The target was the bacterial small ribosomal subunit protein bS16.

Target sequence: MVKIKLRRMGKKKEPSFRLIVIDGRKQPKSSYIESLGYYNPRSEKENLSVDMERLEYWLRNGAQPTESVKNLINKLKSKEVTQ

Starting nanobody, numbered sequentially along the chain: QVQLVESGGGLVQAGGSLRLSCAVSGRTFSSAPMGWFRQAPGKEREFVAGINYRGTRTYVADSAKGRFTISRDNAKNSVYLQMDSLKPEDTALYYCAATNNVLVRLEDIGKAETYWGQGTQVTVSS

Predicted starting complex, target first:
């Protein structure tokens, strides 16, 4: 089963995350299938840098986002529908 | 690396039209909000229009509303500015702009980490 998850990269007070596609059957520290981008929640302007075409490709093909990734996706959808 | 190359500027009479193009290179750029800015001599660079990564939402500055239309073609990695009913006060150097941050508001593109082109000159004669 393929998962989409945030992998922590930053320090405790300044967390930074890599958005990755990984085989859910492998060990947590295993190499990932693809890096989709990064997310910095604590910057002055919340910064999400993501390859949206690759994210949408994996979602269409059955990859399972973790809860944190679902929350980011919902945030993106909210910005797309707000006028 | 992200590179932006503007084209389509030129000299046009008032009331005329121009279409600006911005060719974009970069793996993530079909995911980037994009904008057009302009800078007249002696003035600050100002926002003209912005478009989200899908092309489904746009913002146009009040000075250009109803006259300018921003669009994009992600298959060609290009962003366009259709300028109609041009006025002499539209004379400026027009810049294409992009950000990697998909959460940025369209009007804030130039305030975040922003990549800029070199600009294309638009001159509107009276």
């Amino acid at each position: 089963m393929v998962k989409i998850k945030l992998r922590r990269m930053g320090k405790k007070k300044e967390p930074s995350f890599r958005l990755i596609v990984i085989d859910g059957r492998k060990q947590p520290k295993s190499s990932y299938i693809e890096s989709l981008g990064y997310y910095n929640p604590r910057s002055e302007k919340e910064n999400l840098s993501v390859d949206m075409e690759r994210l949408e490709y994996w979602l269409r093909n059955g990859a399972q986002p973790t809860e944190s990734v679902k929350n980011l996706i919902n945030k993106l959808k909210s910005k797309e529908v707000t006028q | 690396q992200v590179q932006l190359v503007e084209s389509g500027g030129g000299l046009v009479q008032a009331g005329g039209s121009l279409r600006l193009s911005c060719a974009v290179s970069g793996r993530t750029f079909s995911s980037a909000p994009m904008g057009w800015f302009r800078q007249a001599p002696g003035k600050e660079r100002e926002f003209v229009a912005g478009i989200n990564y899908r092309g489904t939402r746009t913002y146009v500055a009040d000075s250009a509303k109803g006259r300018f239309t921003i669009s994009r073609d992600n298959a060609k990695n290009s962003v366009y500015l259709q300028m109609d009913s041009l006025k002499p006060e539209d004379t400026a150097l027009y810049y294409c702009a992009a950000t990697n941050n998909v959460l940025v508001r369209l009007e804030d593109i130039g305030k975040a980490e922003t990549y800029w082109g070199q600009g294309t000159q638009v001159t509107v004669s009276s």

All structures here, and all verdicts on whether a mutation raised, lowered or preserved binding, were computed rather than measured.

For the Y53->W mutant, the predicted affinity declined relative to the starting design. In CDR2, the binder's Y53 had rested against the target's M52 and hydrogen-bonded to its E80, both on helices. Tryptophan offers a larger ring and a differently placed hydrogen-bond donor, which may have fitted poorly among these particular neighbours. The mutant could not be placed reliably on the target, so that remained an inference, and the starting design stayed the running best.

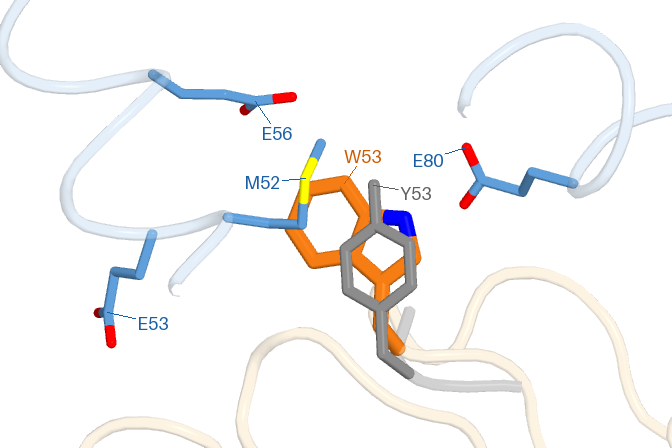
Y53->W near the target's M52, E53, E56 and E80, with the old side chain in gray, the new one in orange and target residues in blue. In every panel, a dashed line is a polar contact in that particular model; only those that persist from model to model count as bonds in the text.

The interface formed by E113->Q was predicted to be about as good as that of the running best. The binder's E113, in CDR3, had no consistent contact with the target, and the glutamine only grazed the target's N47. Removing a charge while keeping the side chain's shape apparently mattered little with so little contact. The mutation was not kept.

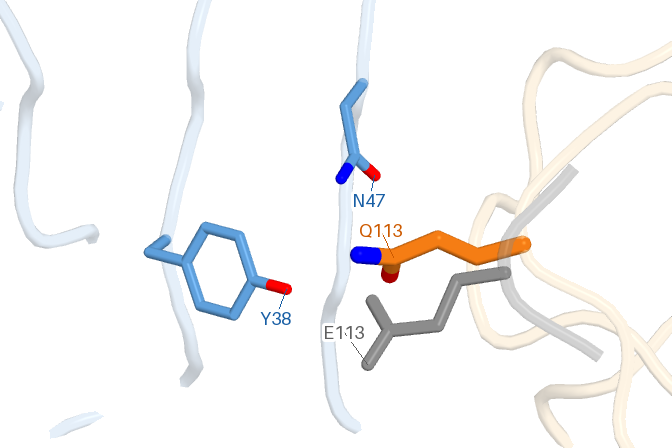
E113->Q beside the target's Y38 and N47.

The modelled interaction of the N100->Q mutant kept roughly the strength of the running best. The binder's N100, in CDR3, had brushed the target's strand at L48, S49 and V50, and the longer glutamine brushed only L48 and S49. Elsewhere, binder R57 met target Q83, binder V102 met target V50, and binder E113 hydrogen-bonded to target N47. These extra contacts brought no clear gain, and the mutation was set aside.

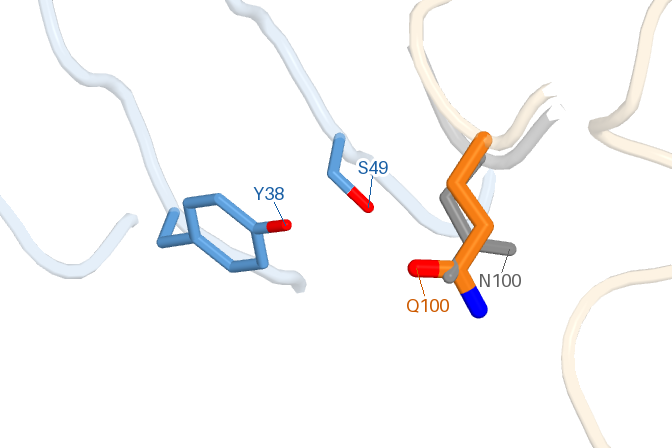
N100->Q beside the target's Y38 and S49.

Between Y53->G and the running best, the predicted advantage went to the running best. Glycine removed both the ring that had covered the target's M52 and the hydroxyl that had reached its E80, and it would also make the loop more flexible. No dependable model of the complex emerged, but the loss suggested that the aromatic side chain had been useful.

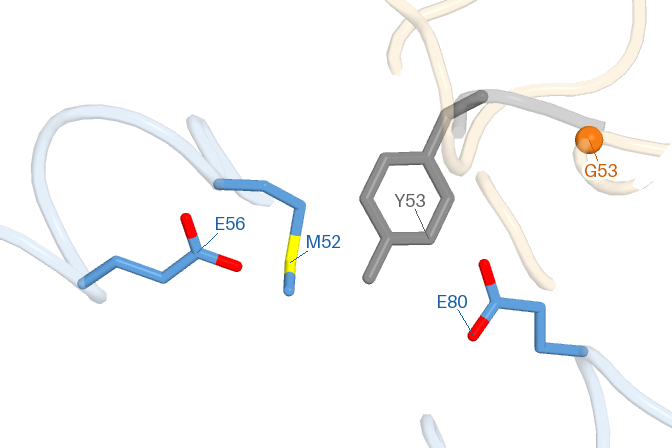
Y53->G near the target's M52, E56 and E80.

In the N101->Y mutant, predicted recognition of the target was poorer than in the running best. The binder's N101, in CDR3, had hydrogen-bonded to the backbone of the target's E46 and L48 while lying against N47. A small amide suits an exposed backbone edge because it can both donate and accept hydrogen bonds at short range. Tyrosine probably could not reproduce that geometry, although the mutant's position on the target was too uncertain to show this.

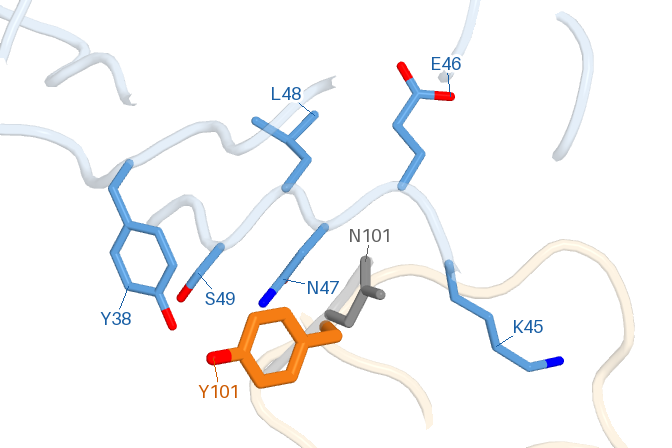
N101->Y, laid onto the earlier design's pose, with the target's Y38 and K45 through S49.

The L103->I mutant was predicted to bind more weakly than the running best. The binder's L103, also in CDR3, had nestled among the target's E46, L48, K75, L76 and K79, between strand and helix. Glutamate and lysine can contribute to such a greasy niche through their carbon stems. Isoleucine is about as hydrophobic as leucine but branches closer to the backbone, so shape may have mattered here. The mutant yielded no trustworthy arrangement to inspect.

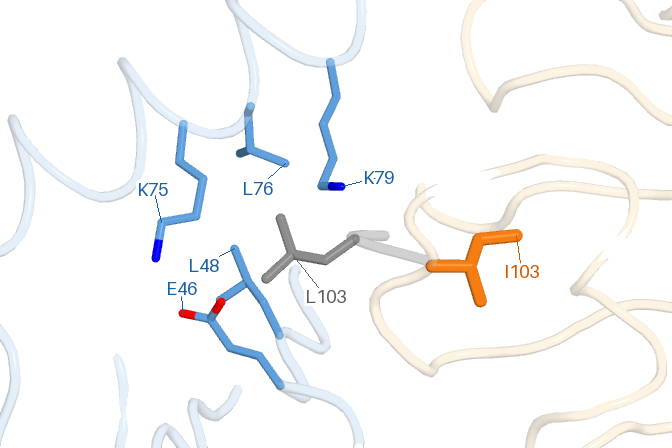
L103->I, laid onto the earlier design's pose, among the target's E46, L48, K75, L76 and K79.

For Y53->R/D108->G, the computed affinity fell. The first mutation replaced the ring against the target's M52 and E80 with a flexible, positive side chain. The second removed a CDR3 salt bridge to the target's K45. Arginine might in principle have paired with E80, but no credible complex was obtained, and the decline could not be assigned to either mutation alone.

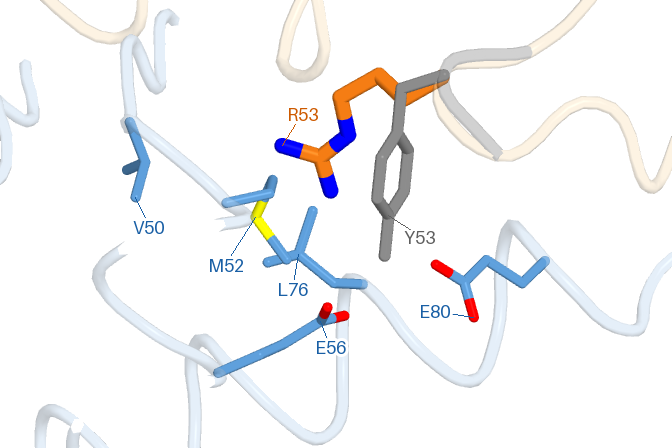
Y53->R from the double mutant, laid onto the earlier design's pose, near the target's V50, M52, E56, L76 and E80.

The predicted interface of S31->R was worse than that of the running best. The binder's S31, in CDR1, had sat against the target's D51 and M52 and hydrogen-bonded to the backbone of V50 and M52. Such a close approach suits a short side chain with a hydroxyl. Despite the acidic target residues nearby, arginine was probably too large, though the model did not settle on a binding position.

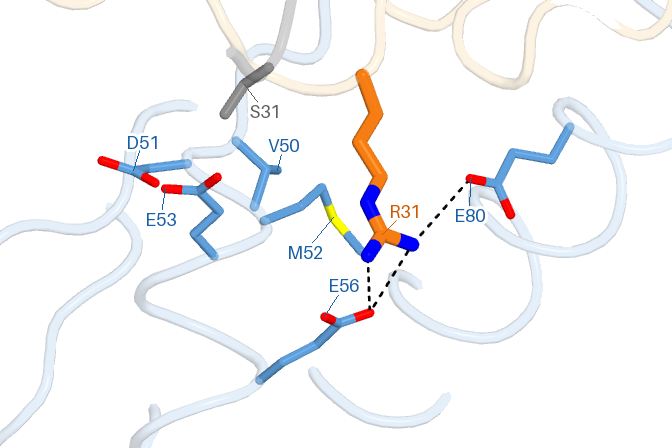
S31->R near the target's V50, D51, M52, E53, E56 and E80.

The modelled interaction of the P33->R mutant gained strength over the running best. The binder's P33, in CDR1, had made no lasting contact, whereas arginine formed a salt bridge with the target's E80 and a hydrogen bond to the backbone of Q83. The surrounding network shifted too. Binder Y53 and R54 gave up their bonds to target E80, and binder N52 gained one. Binder R57 hydrogen-bonded to the backbone of target V81, and binder L106 settled against target Q83. The gain plausibly came from a long, positive side chain reaching an acid from an unused position, together with a closer hold on the target's C-terminal end. This mutant became the running best.

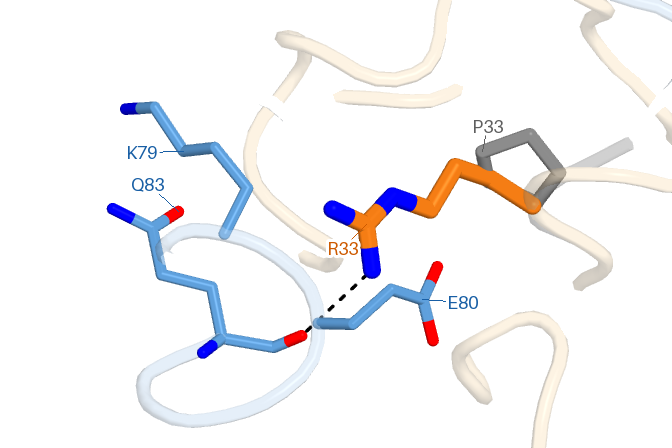
P33->R with the target's K79, E80 and Q83.

When E113->Q was made on this new background, the prediction favored the running best by a wide margin. Here the binder's E113 had been hydrogen-bonded to the target's Y38, a partner it lacked in the starting design. A neutral amide is a weaker acceptor than a carboxylate, which may explain why a previously harmless mutation was now costly. The mutant had no reliable placement, however, so the size of the loss was not fully explained.

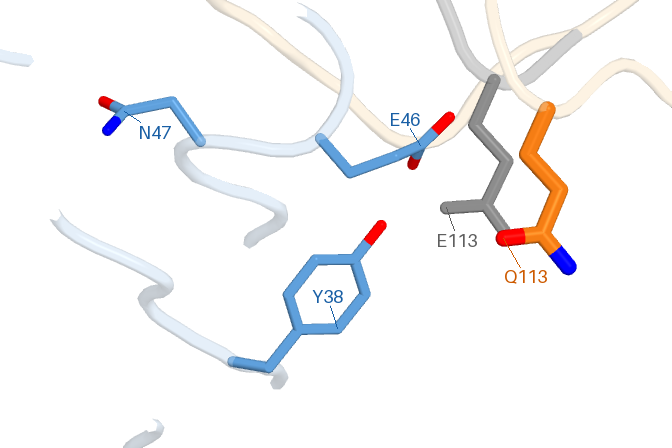
E113->Q near the target's Y38, E46 and N47.

In N100->Q, also repeated on this background, computed recognition was poorer than in the running best. The binder's N100 had been lying against the target's S49, with a backbone-to-backbone hydrogen bond to V50. Glutamine kept the S49 contact but lost that bond. Binder S31 gained contact with target M52, and binder R27 formed a salt bridge with target D51 while coming close to the like charge of the target's R54. The lost backbone bond and this repulsion may have outweighed the gains. In the earlier, neutral test there had been no such bond to lose.

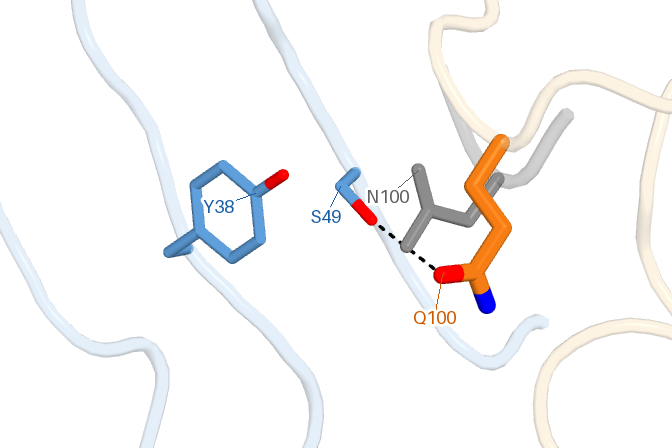
N100->Q on the R33 background, beside the target's Y38 and S49.

The Y53->W/V102->L mutant was predicted to bind more strongly than the running best. The binder's Y53 had by now touched only the target's M52, whereas tryptophan spread across M52, E56 and E80 and hydrogen-bonded to E80. In CDR3, leucine preserved the backbone pairing of V102 with the target's L48 and its hydrophobic contacts with M52 and L76, but no longer leaned on L48. The backbone of binder L103 also gained a hydrogen bond to target K79.

Both larger side chains thus bordered the target's M52 and may have covered that hydrophobic patch more fully. Since tryptophan alone had fared worse in the starting design, its fit may have depended on R33, L102 or both. Neither mutation could take the credit alone, and both were carried forward.

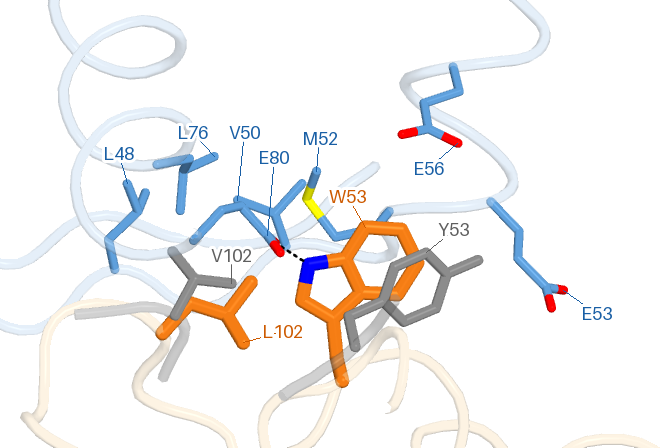
Y53->W/V102->L with the target's L48, V50, M52, E53, E56, L76 and E80.

For E113->Q, made on the design carrying R33, W53 and L102, the predicted affinity improved. The binder's E113 had only skimmed the target's Y38 and N47, with no hydrogen bond to Y38. Glutamine lay more firmly against N47, although binder S30 lost its contact with target E53. With no bond to sacrifice, a neutral amide may have been easier to bury than a charge. The same mutation had now been neutral, harmful and helpful in the predictions, depending on its surroundings. This time it joined the running best.

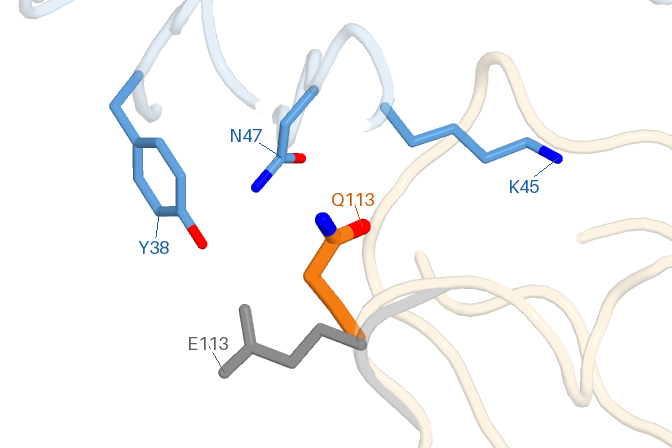
E113->Q near the target's Y38, K45 and N47.

The interface of F29->T was computed to be better than that of the running best. The binder's F29, in CDR1, had no regular contact with the target, and threonine came only lightly against the target's L36, V50 and D51. The clearer changes were nearby. Binder S31 gained a backbone-to-backbone hydrogen bond with target V50 and contact with M52, while binder W53 extended onto target E53. Removing the bulky ring may have let CDR1 sit more closely, making the benefit largely indirect. The mutation was kept.

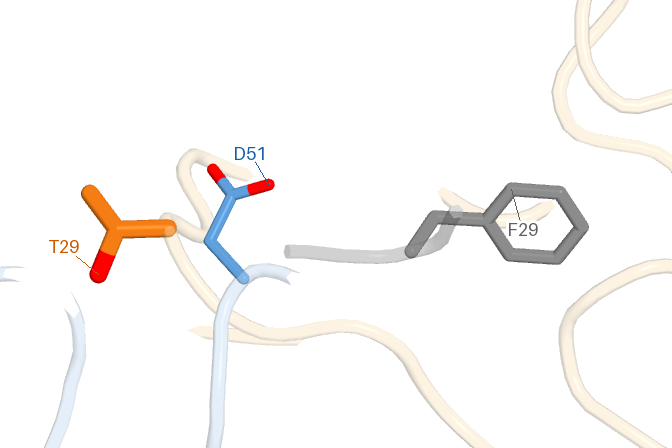
F29->T near the target's D51, with the old binder laid onto the new pose.

The modelled interaction of the L103->D mutant lost a great deal of strength against the running best. The binder's L103 had lain against the target's E46 and L48, with its backbone hydrogen-bonded to K79. Aspartate would remove hydrophobic surface and put a negative charge near E46, which the nearby lysines apparently could not offset. The complex could not be modelled with confidence. Together with the isoleucine result, this suggested that the site needed both the greasiness and the shape of leucine.

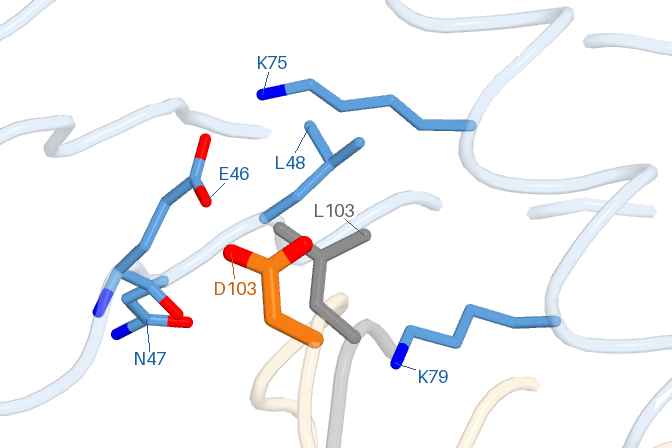
L103->D, laid onto the earlier design's pose, near the target's E46, N47, L48, K75 and K79.

Between S30->D/S31->N and the running best, the predicted advantage lay heavily with the running best. The binder's S30 had hydrogen-bonded to the target's S49, while S31 had bonded to the backbone of V50 and M52 and rested on M52. Aspartate would bring a negative charge toward the target's D51 and E53, and asparagine would add bulk in a tight spot. Either could have been responsible, and no convincing binding position was found to distinguish them.

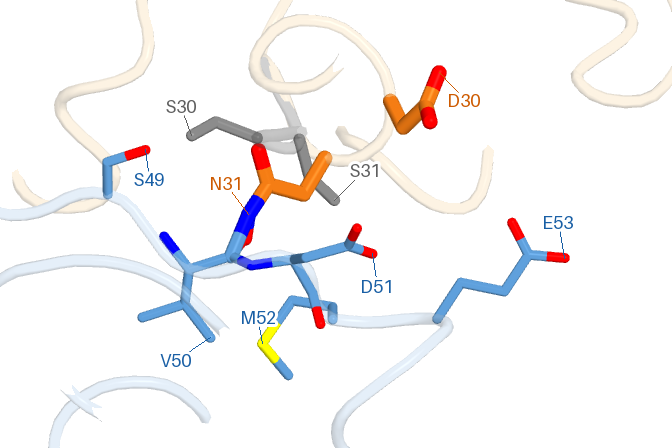
S30->D/S31->N near the target's S49, V50, D51, M52 and E53.

The best design overall carried F29->T/P33->R/Y53->W/V102->L/E113->Q. It was predicted to bind far better than the starting design, and its interface was modelled with confidence.

Final sequence: QVQLVESGGGLVQAGGSLRLSCAVSGRTTSSARMGWFRQAPGKEREFVAGINWRGTRTYVADSAKGRFTISRDNAKNSVYLQMDSLKPEDTALYYCAATNNLLVRLEDIGKAQTYWGQGTQVTVSS

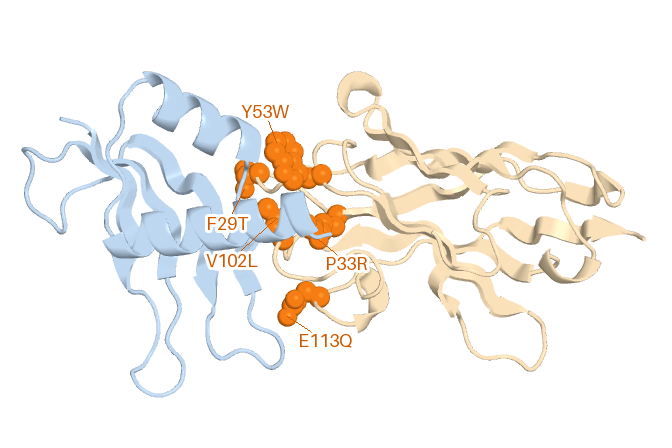
The whole final complex, with the target in pale blue, the binder in pale orange and the side chains that differ from the start as orange spheres.

The predictions favored a binder that followed the target's backbone from E46 to M52 with small polar residues, namely serines at binder positions 30 and 31 and asparagines at 100 and 101, supported by backbone pairing at 102. Beside these, they favored hydrophobic cover, with binder W53 and L102 together around the target's M52, L102 reaching its L76, and L103 against its L48. The target's acidic helices suited positive charges and hydrogen-bond donors. Binder R33, N52 and W53 converged on target E80, binder R54 paired with target E56, and binder R57 held the backbone of the target's C-terminal end.

At the margins, the predictions preferred threonine to phenylalanine at binder position 29, and glutamine at 113 only once the other gains at 33, 53 and 102 were in place. They argued against bulky side chains at binder positions 31 and 101, removing the ring at 53, isoleucine or aspartate at 103, and replacing the CDR1 serine pair with aspartate and asparagine. Preferences at 53, 100 and 113 shifted with the rest of the binder, so a result at those positions was best tested again whenever the surrounding contacts changed.